Researcher: The target is a ThiS family protein from Planctomycetaceae: MPRVFIPPHVRRLVDGQKQIEVEGSTVEKLVSNLDAQYPGVREVLCLDGALKPGLAVAVDGSMSNRGLHQSVKQESEVHFLPAVGGG

The starting nanobody, numbered sequentially along its chain, is: QVQLVESGGGLVQAGGSLRLSCAASGRTDSINLYGWFRQAPGKEREFVAAIWRYSPNTYYADSVKGRFTISRDNAKNTVYLQMNSLKPEDTAVYYCAAFEVSEDAYDYADAKVYWGQGTQVTVSS

Modelled complex:
């Protein structure tokens, strides 16, 4: 399963966990599956169908402008980072 | 508060290499993420690479992955960018960034960012 690293401001919603294994083939599906198990996660990470302003995502060390649409493999590591300018 | 000074830029032929350095000084104890960004004339500043201060995790833009390597030396408060197989499209001013990301922050929009003045990299054909 993909491993999602939980940013500090989300951890209280997921029982203090720093990382969670979650199924999904895109970042969007990972967020949806997290939210189904831990209500409120999508609202903290997303706005209007996109990642919140100031938030970026990297999959297996790659950051791109695809955001939530980035593809995720079964052994992927997913990290959320601060976004700065056009990020 | 935090000052960042980049060095190591210059003129290099395509296929060549450069190593950038960024020395951090001041109140650095709350810095937990370093990044490199670049801006070419007439373009927006774009992400290049990032590294956590206390973790081996690194991140790269797709355009530089496999060619550039970010690293750090915490004892010197210094972050590096090794740039190999340089292309003319890598020509830009390269900026170092340092991030204060608090566990008490409501979201990452509250992160404080410090910028260096930039160092020019020019890759000729």
């Amino acid at each position: 399963m993909p491993r999602v690293f939980i940013p500090p401001h989300v951890r209280r919603l997921v029982d203090g966990q720093k990382q969670i294994e979650v199924e999904g083939s895109t970042v969007e599906k990972l967020v949806s599956n997290l939210d189904a198990q831990y209500p409120g996660v999508r609202e903290v990470l997303c706005l209007d169908g996109a990642l919140k302003p100031g938030l970026a995502v990297a999959v297996d060390g790659s950051m791109s402008n695809r955001g939530l649409h980035q593809s995720v493999k079964q052994e992927s590591e997913v990290h959320f980072l601060p976004a700065v300018g056009g990020g | 508060q935090v000052q960042l000074v980049e060095s190591g830029g210059g003129l290099v032929q395509a296929g060549g290499s450069l190593r950038l350095s960024c020395a951090a000084s001041g109140r650095t104890d709350s810095i937990n993420l370093y990044g490199w960004f670049r801006q070419a004339p007439g373009k927006e500043r774009e992400f290049v690479a990032a590294i956590w201060r206390y973790s081996p995790n690194t991140y790269y833009a797709d355009s530089v992955k496999g060619r550039f390597t970010i690293s750090r030396d915490n004892a010197k408060n210094t972050v590096y960018l090794q740039m190999n197989s340089l292309k003319p499209e890598d020509t830009a001013v390269y900026y170092c960034a340092a991030f204060e990301v608090s566990e008490d922050a409501y979201d990452y929009a509250d992160a404080k960012v410090y910028w260096g003045q930039g160092t020019q990299v020019t890759v000729s054909s």

Modeller: All structures and effects here are computed predictions, with no experimental confirmation.

Researcher: Take Y59S in the binder's CDR2. Is the prediction a stronger binder, a weaker binder or no change?

Modeller: A much weaker predicted binder. Y59 lies against the target's A58, G61, H79 and L81, and with serine no reliable complex emerges. Serine is probably too small and polar to cover that patch. The starting design remains the current lead.

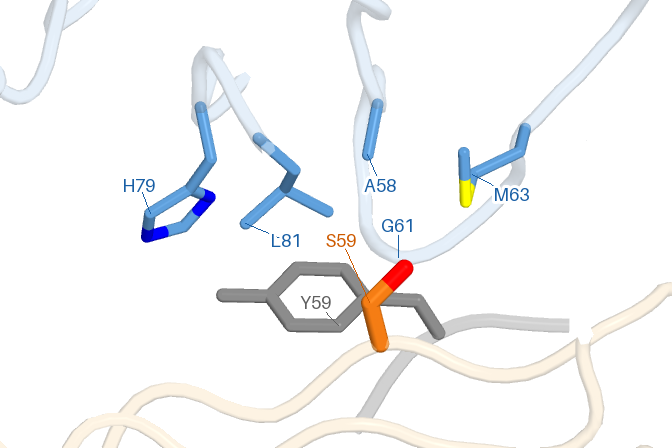
Y59S near target A58, G61, H79 and L81, with the old side chain gray, the new one orange and target residues blue. Only one of the repeated predictions is pictured each time, with dashes for its possible hydrogen bonds; the text counts only contacts that most of the models share.

Researcher: Would you classify N57Y in CDR2 with A105I in CDR3 as affinity-enhancing, affinity-reducing or neutral?

Modeller: Strongly affinity-enhancing, as predicted. N57 only grazes target H79, whereas tyrosine rests against both F5 and H79, plausibly because a broad ring suits those aromatic neighbours. Position 105 brushes target H9 either way, and binder V101 gains contact with target P8. This design cannot divide the credit, and both replacements enter the current lead.

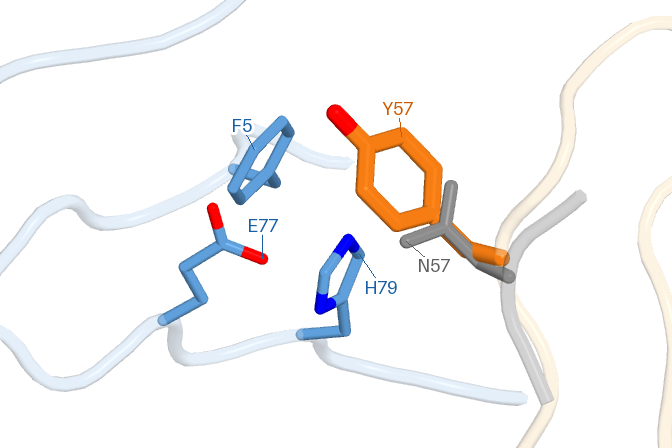
N57Y beside target F5, E77 and H79.

Researcher: How does V101I in CDR3 alter the interaction?

Modeller: The predicted interaction is enhanced. Valine touches target P8, while isoleucine meets P82 instead, and binder E103 also leaves P8. The extra carbon may help it reach the nonpolar ring of P82. The current lead takes on I101.

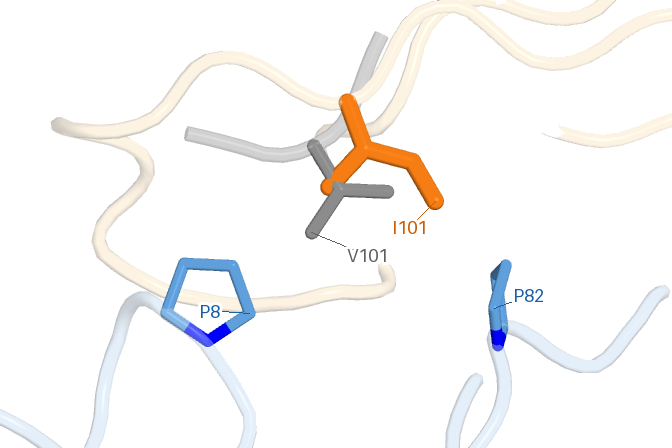
V101I with target P8 and P82.

Researcher: Say we put in Y59F and, in CDR3, Y108R. Gain, loss or no real change?

Modeller: A predicted loss. F59 keeps its neighbours but lacks tyrosine's hydrogen bond to target H79. Y108 spans target P7, P8, H9, L55, F80, L81 and P82, while arginine finds no lasting contact, perhaps because a charge suits that largely nonpolar surface poorly. Binder E103 also loses a salt bridge to target R11. New contacts from binder L33, S102 and E103 evidently don't compensate, so the current lead stands.

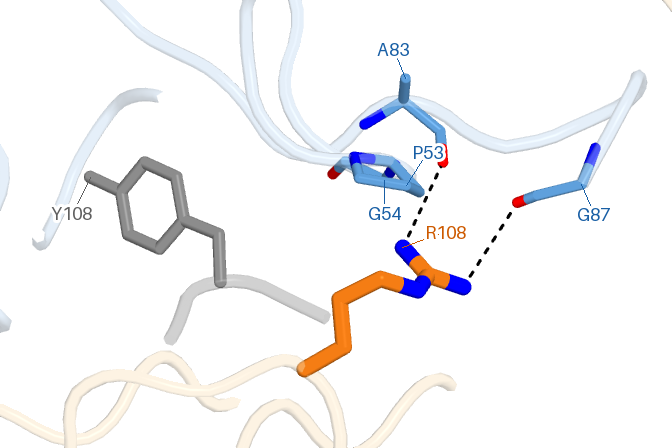
Y108R near target P53, G54, A83 and G87, with the old binder laid onto the new pose.

Researcher: R53W in CDR2 with F99W in CDR3: stronger, weaker or unchanged?

Modeller: A stronger predicted binder. Position 53 has no persistent target contact before or after. W99 meets target P82 and V84 just as phenylalanine does, and its larger ring may cover them better, but the contacts don't establish which replacement helps. Both join the current lead.

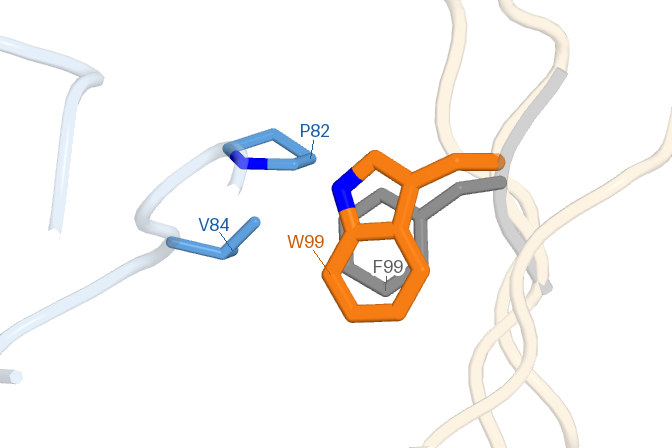
F99W beside target P82 and V84.

Researcher: How would you classify Y57V with Y59H?

Modeller: Strongly affinity-reducing in the prediction. V57 keeps target H79 but loses F5. H59 still meets target A58, H79 and L81, without the hydrogen bond, and binder E103 picks up target P8. Two smaller side chains probably leave these target strands less well covered. Neither is kept.

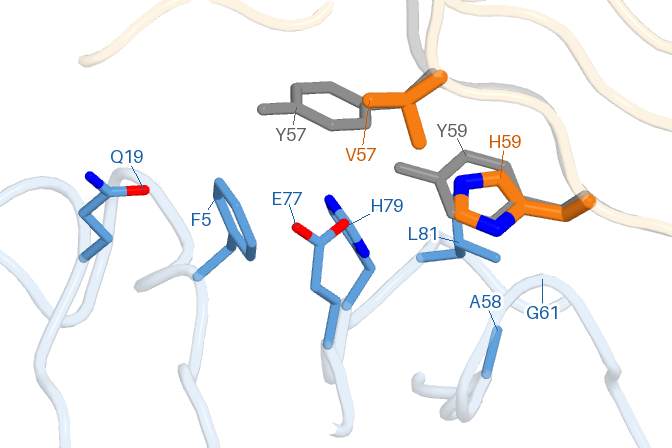
Y57V and Y59H near target F5, A58, H79 and L81.

Researcher: What does L33I in CDR1, together with Y57A, do to the interaction?

Modeller: The predicted interaction is greatly diminished, with no dependable placement of the binder. In the current lead, L33 touches target P82, and Y57 covers F5 and H79. Alanine removes that ring, while isoleucine branches closer to the backbone than leucine. Either could matter, and both are dropped.

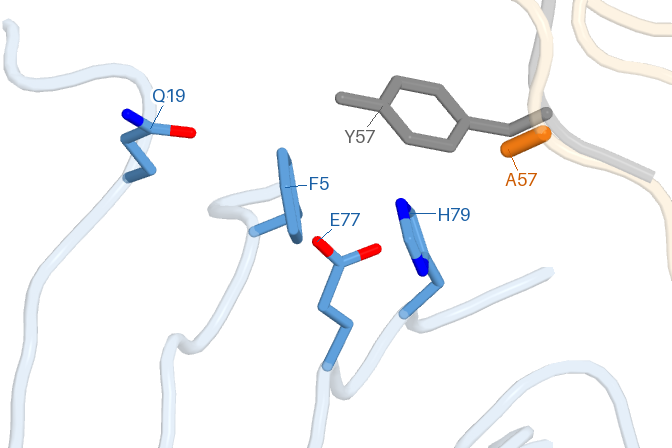
Y57A near target F5, E77 and H79.

Researcher: Suppose we introduce Y57N and, in CDR3, D107S. Gain, loss or neither?

Modeller: A loss is predicted. Back as asparagine, position 57 leaves target F5 and only skims H79. S107 gives up aspartate's salt bridge to target K52 and just brushes H9. Binder Y108 gains a hydrogen bond to the backbone of target F80, apparently too little to offset these losses. The current lead holds.

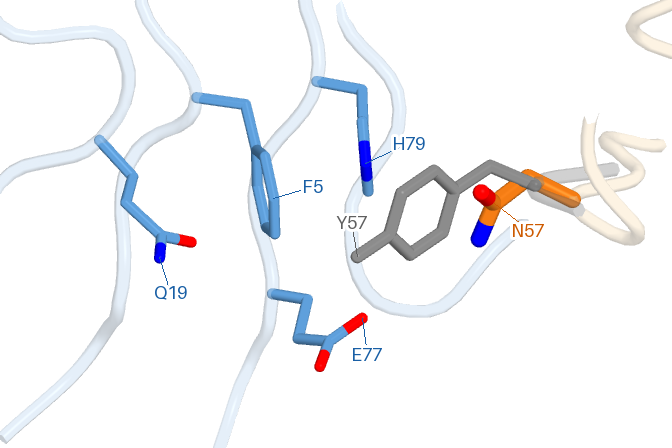
Y57N with target F5, E77 and H79.

Researcher: Does I105T with Y108H make a stronger binder, a weaker one or no difference?

Modeller: A weaker one, by prediction. I105 only lightly touches target P8, H9 and R12, but Y108 has a broad footprint, and neither new residue holds a contact. Binder E103 and Y106 move against target P8, and Y106 against H9 too. Histidine may be too small and polar for the surface Y108 covers, though threonine could contribute. Both are set aside.

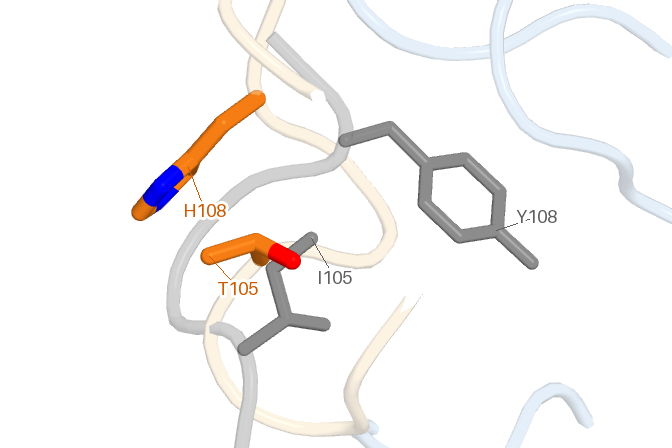
Y108H and I105T, with the old binder laid onto the new pose and no target residue close enough to draw.

Researcher: Is Y59K with I105D affinity-enhancing, affinity-reducing or neutral?

Modeller: It is predicted to be sharply affinity-reducing, and no trustworthy complex forms. Lysine brings a charge to where Y59 meets target A58, H79 and L81, and aspartate brings another to the fringe near P8, H9 and R12. Burying charge against nonpolar groups is costly, which may explain it. The current lead stays.

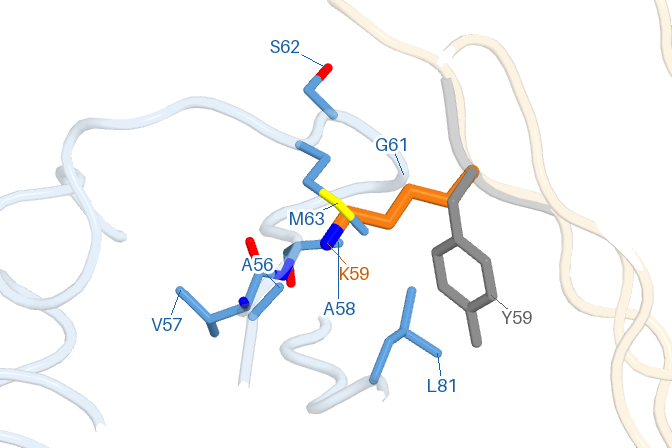
Y59K near target A58, G61 and L81, with the variant laid onto the earlier design's pose.

Researcher: How do L33G and, in CDR3, Y106S affect the interaction?

Modeller: It is greatly diminished in the prediction, and the binding arrangement becomes uncertain. Glycine removes the side chain touching target P82 and may loosen CDR1. Y106 has only glancing contact with target H9 and R12, so I suspect L33G more, without proof. Neither goes forward.

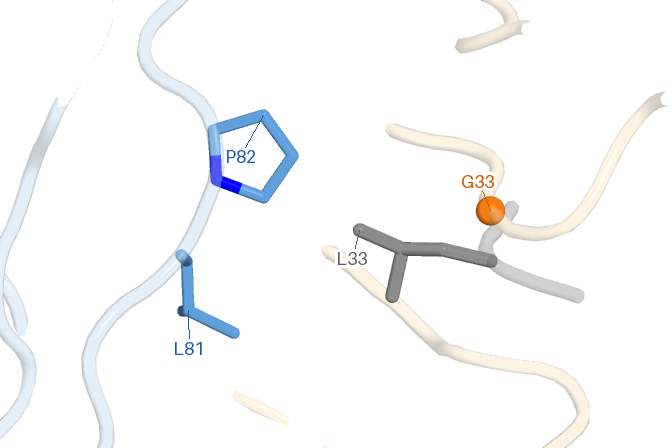
L33G beside target L81 and P82.

Researcher: Say we combine Y59F with I101A. Gain, loss or no real change?

Modeller: A large predicted loss. F59 again keeps its packing without the hydrogen bond to target H79. A101 loses isoleucine's contact with target P82, presumably because it is too short, and binder Y108 comes away from target P8. The two effects can't be separated, and the current lead is retained.

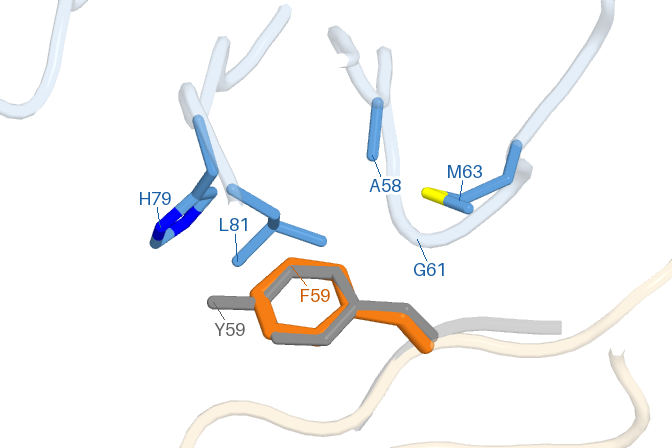
Y59F near target A58, G61, H79 and L81.

Researcher: Y57F alone: stronger, weaker or unchanged?

Modeller: Essentially no predicted change. Phenylalanine lies against target F5 and H79 as tyrosine does, suggesting that the ring matters and the hydroxyl adds little. The current lead keeps Y57.

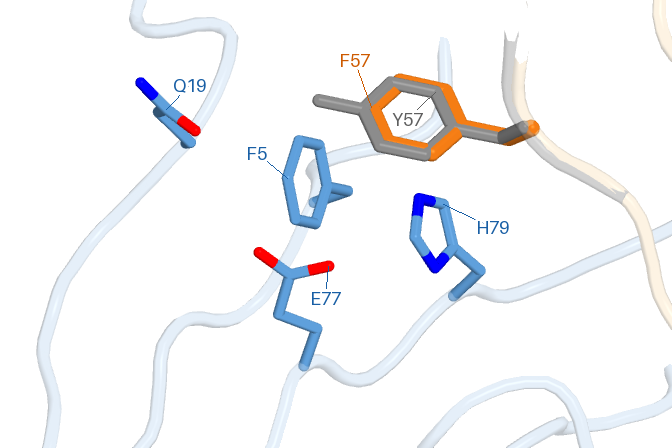
Y57F beside target F5, E77 and H79.

Researcher: How do you classify Y59E alone?

Modeller: Strongly affinity-reducing, as modelled. The binder has no convincing position on the target. Glutamate trades the ring covering target A58, H79 and L81 for a carboxylate that probably prefers water to this patch. Y59 stays.

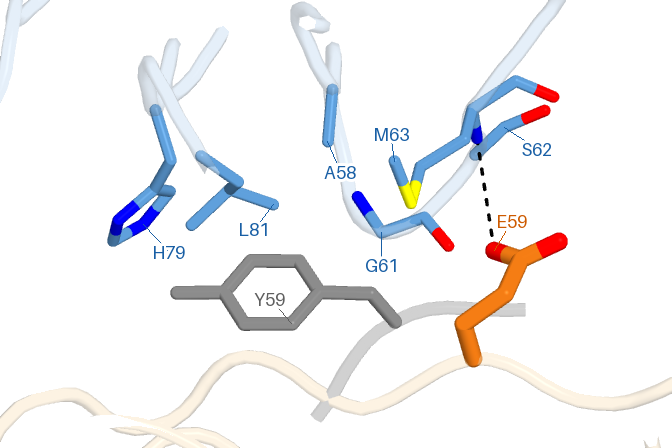
Y59E near target A58, H79 and L81.

Researcher: What happens to the interaction with L33A and D107Y?

Modeller: It is predicted to be greatly diminished, again without a reliable complex. Alanine shortens the side chain meeting target P82, and tyrosine cannot form aspartate's salt bridge with target K52. Lost packing, lost charge and added bulk are all possible causes. Both replacements are discarded.

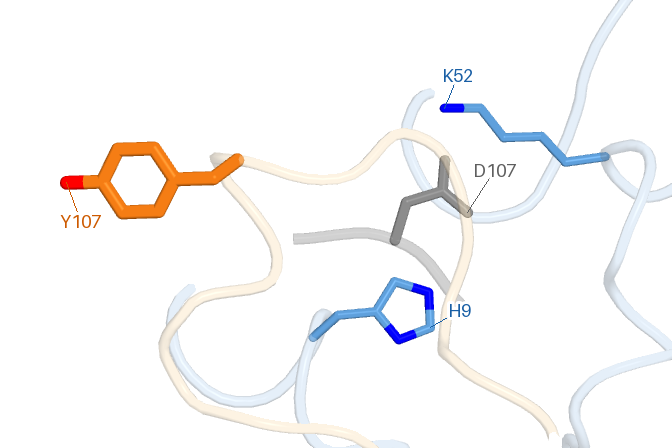
D107Y near target H9 and K52, with the variant laid onto the earlier design's pose.

Researcher: Suppose we make Y59L and Y108M. Gain, loss or neither?

Modeller: No real change is expected. L59 loses the hydrogen bond but covers target A58, G61, H79 and L81. M108 keeps target H9, L55, L81 and P82 while releasing P7 and P8. Binder I101 and E103 take up P8, binder D62 hydrogen-bonds to target S62, and binder W52 leaves L81. With these adjustments, sizeable nonpolar side chains seem able to stand in for both rings. The current lead is unchanged.

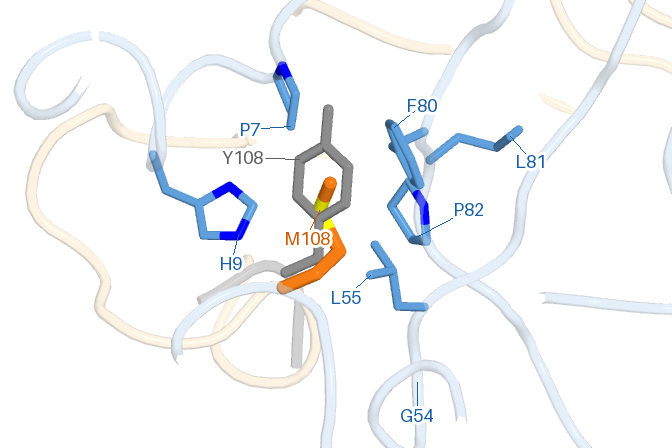
Y108M among target H9, L55, L81 and P82.

Researcher: Is Y106T with D107S a stronger binder, a weaker binder or no different?

Modeller: About the same in the prediction. Y106's faint contacts with target H9 and R12 shrink to H9 alone, and S107 again skims H9 in place of the K52 salt bridge. That bridge therefore looks dispensable, pointing to Y57N as the likelier cause of the earlier loss with D107S. The current lead carries on as it is.

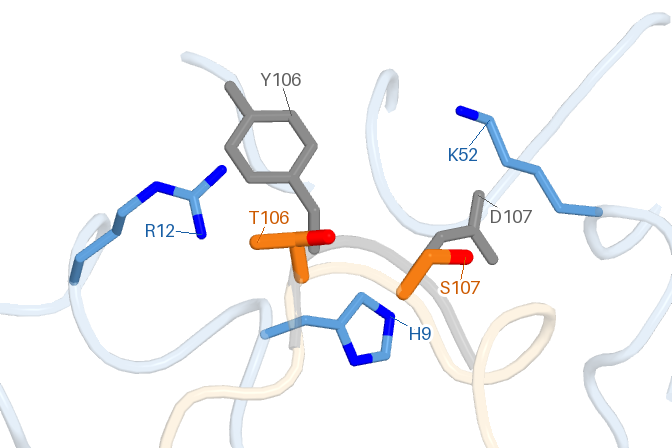
Y106T and D107S near target H9, R12 and K52.

Researcher: Is W99V with I105A affinity-enhancing, affinity-reducing or neutral?

Modeller: Affinity-reducing, by prediction. V99 keeps target P82 but loses V84, and A105 loses isoleucine's light contacts around target H9, although binder Y59 adds target G61. Reduced nonpolar coverage is a plausible cause, with neither replacement isolated. Neither is adopted.

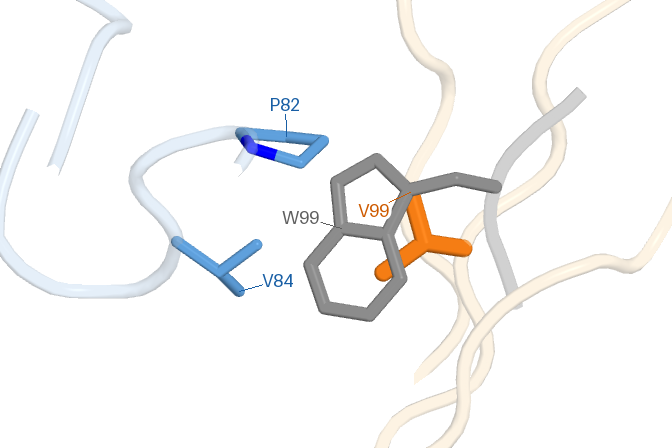
W99V beside target P82 and V84.

Researcher: Which design is best overall?

Modeller: The one carrying R53W, N57Y, F99W, V101I and A105I. It has a confidently modelled interface and is predicted to bind far better than the start. Its sequence is: QVQLVESGGGLVQAGGSLRLSCAASGRTDSINLYGWFRQAPGKEREFVAAIWWYSPYTYYADSVKGRFTISRDNAKNTVYLQMNSLKPEDTAVYYCAAWEISEDIYDYADAKVYWGQGTQVTVSS

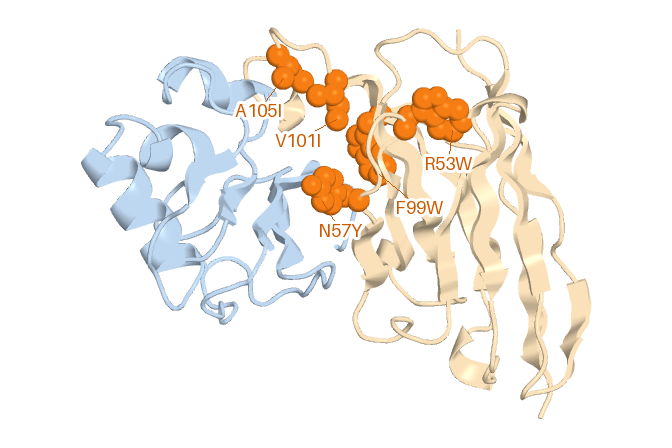
The final complex, with the target pale blue, the binder pale orange and side chains that differ from the start as orange spheres.

Researcher: What does this target want from a binder?

Modeller: The predictions favor broad nonpolar coverage of its strands and the surface around P8. At binder position 57, that means an aromatic ring against target F5 and H79. Position 59 favors tyrosine over target A58, H79 and L81, and position 108 favors tyrosine across P7, P8, H9, L55, L81 and P82, though leucine at 59 and methionine at 108 are tolerated together. Around target P82, the favored binder set is L33, W99 and I101, with W99 also reaching V84.

Binder F37, F47, W52 and W115 add packing, and binder Y60 and K65 hydrogen-bond to the target's loop from D60 to M63, but none of these is varied. Binder positions 106 and 107 appear more forgiving.

The predictions disfavor serine or a charge at binder position 59. Designs with arginine or histidine at 108, or smaller side chains at 33, 99 or 101, also fare worse, as do those without a ring at 57, though that evidence comes from paired replacements.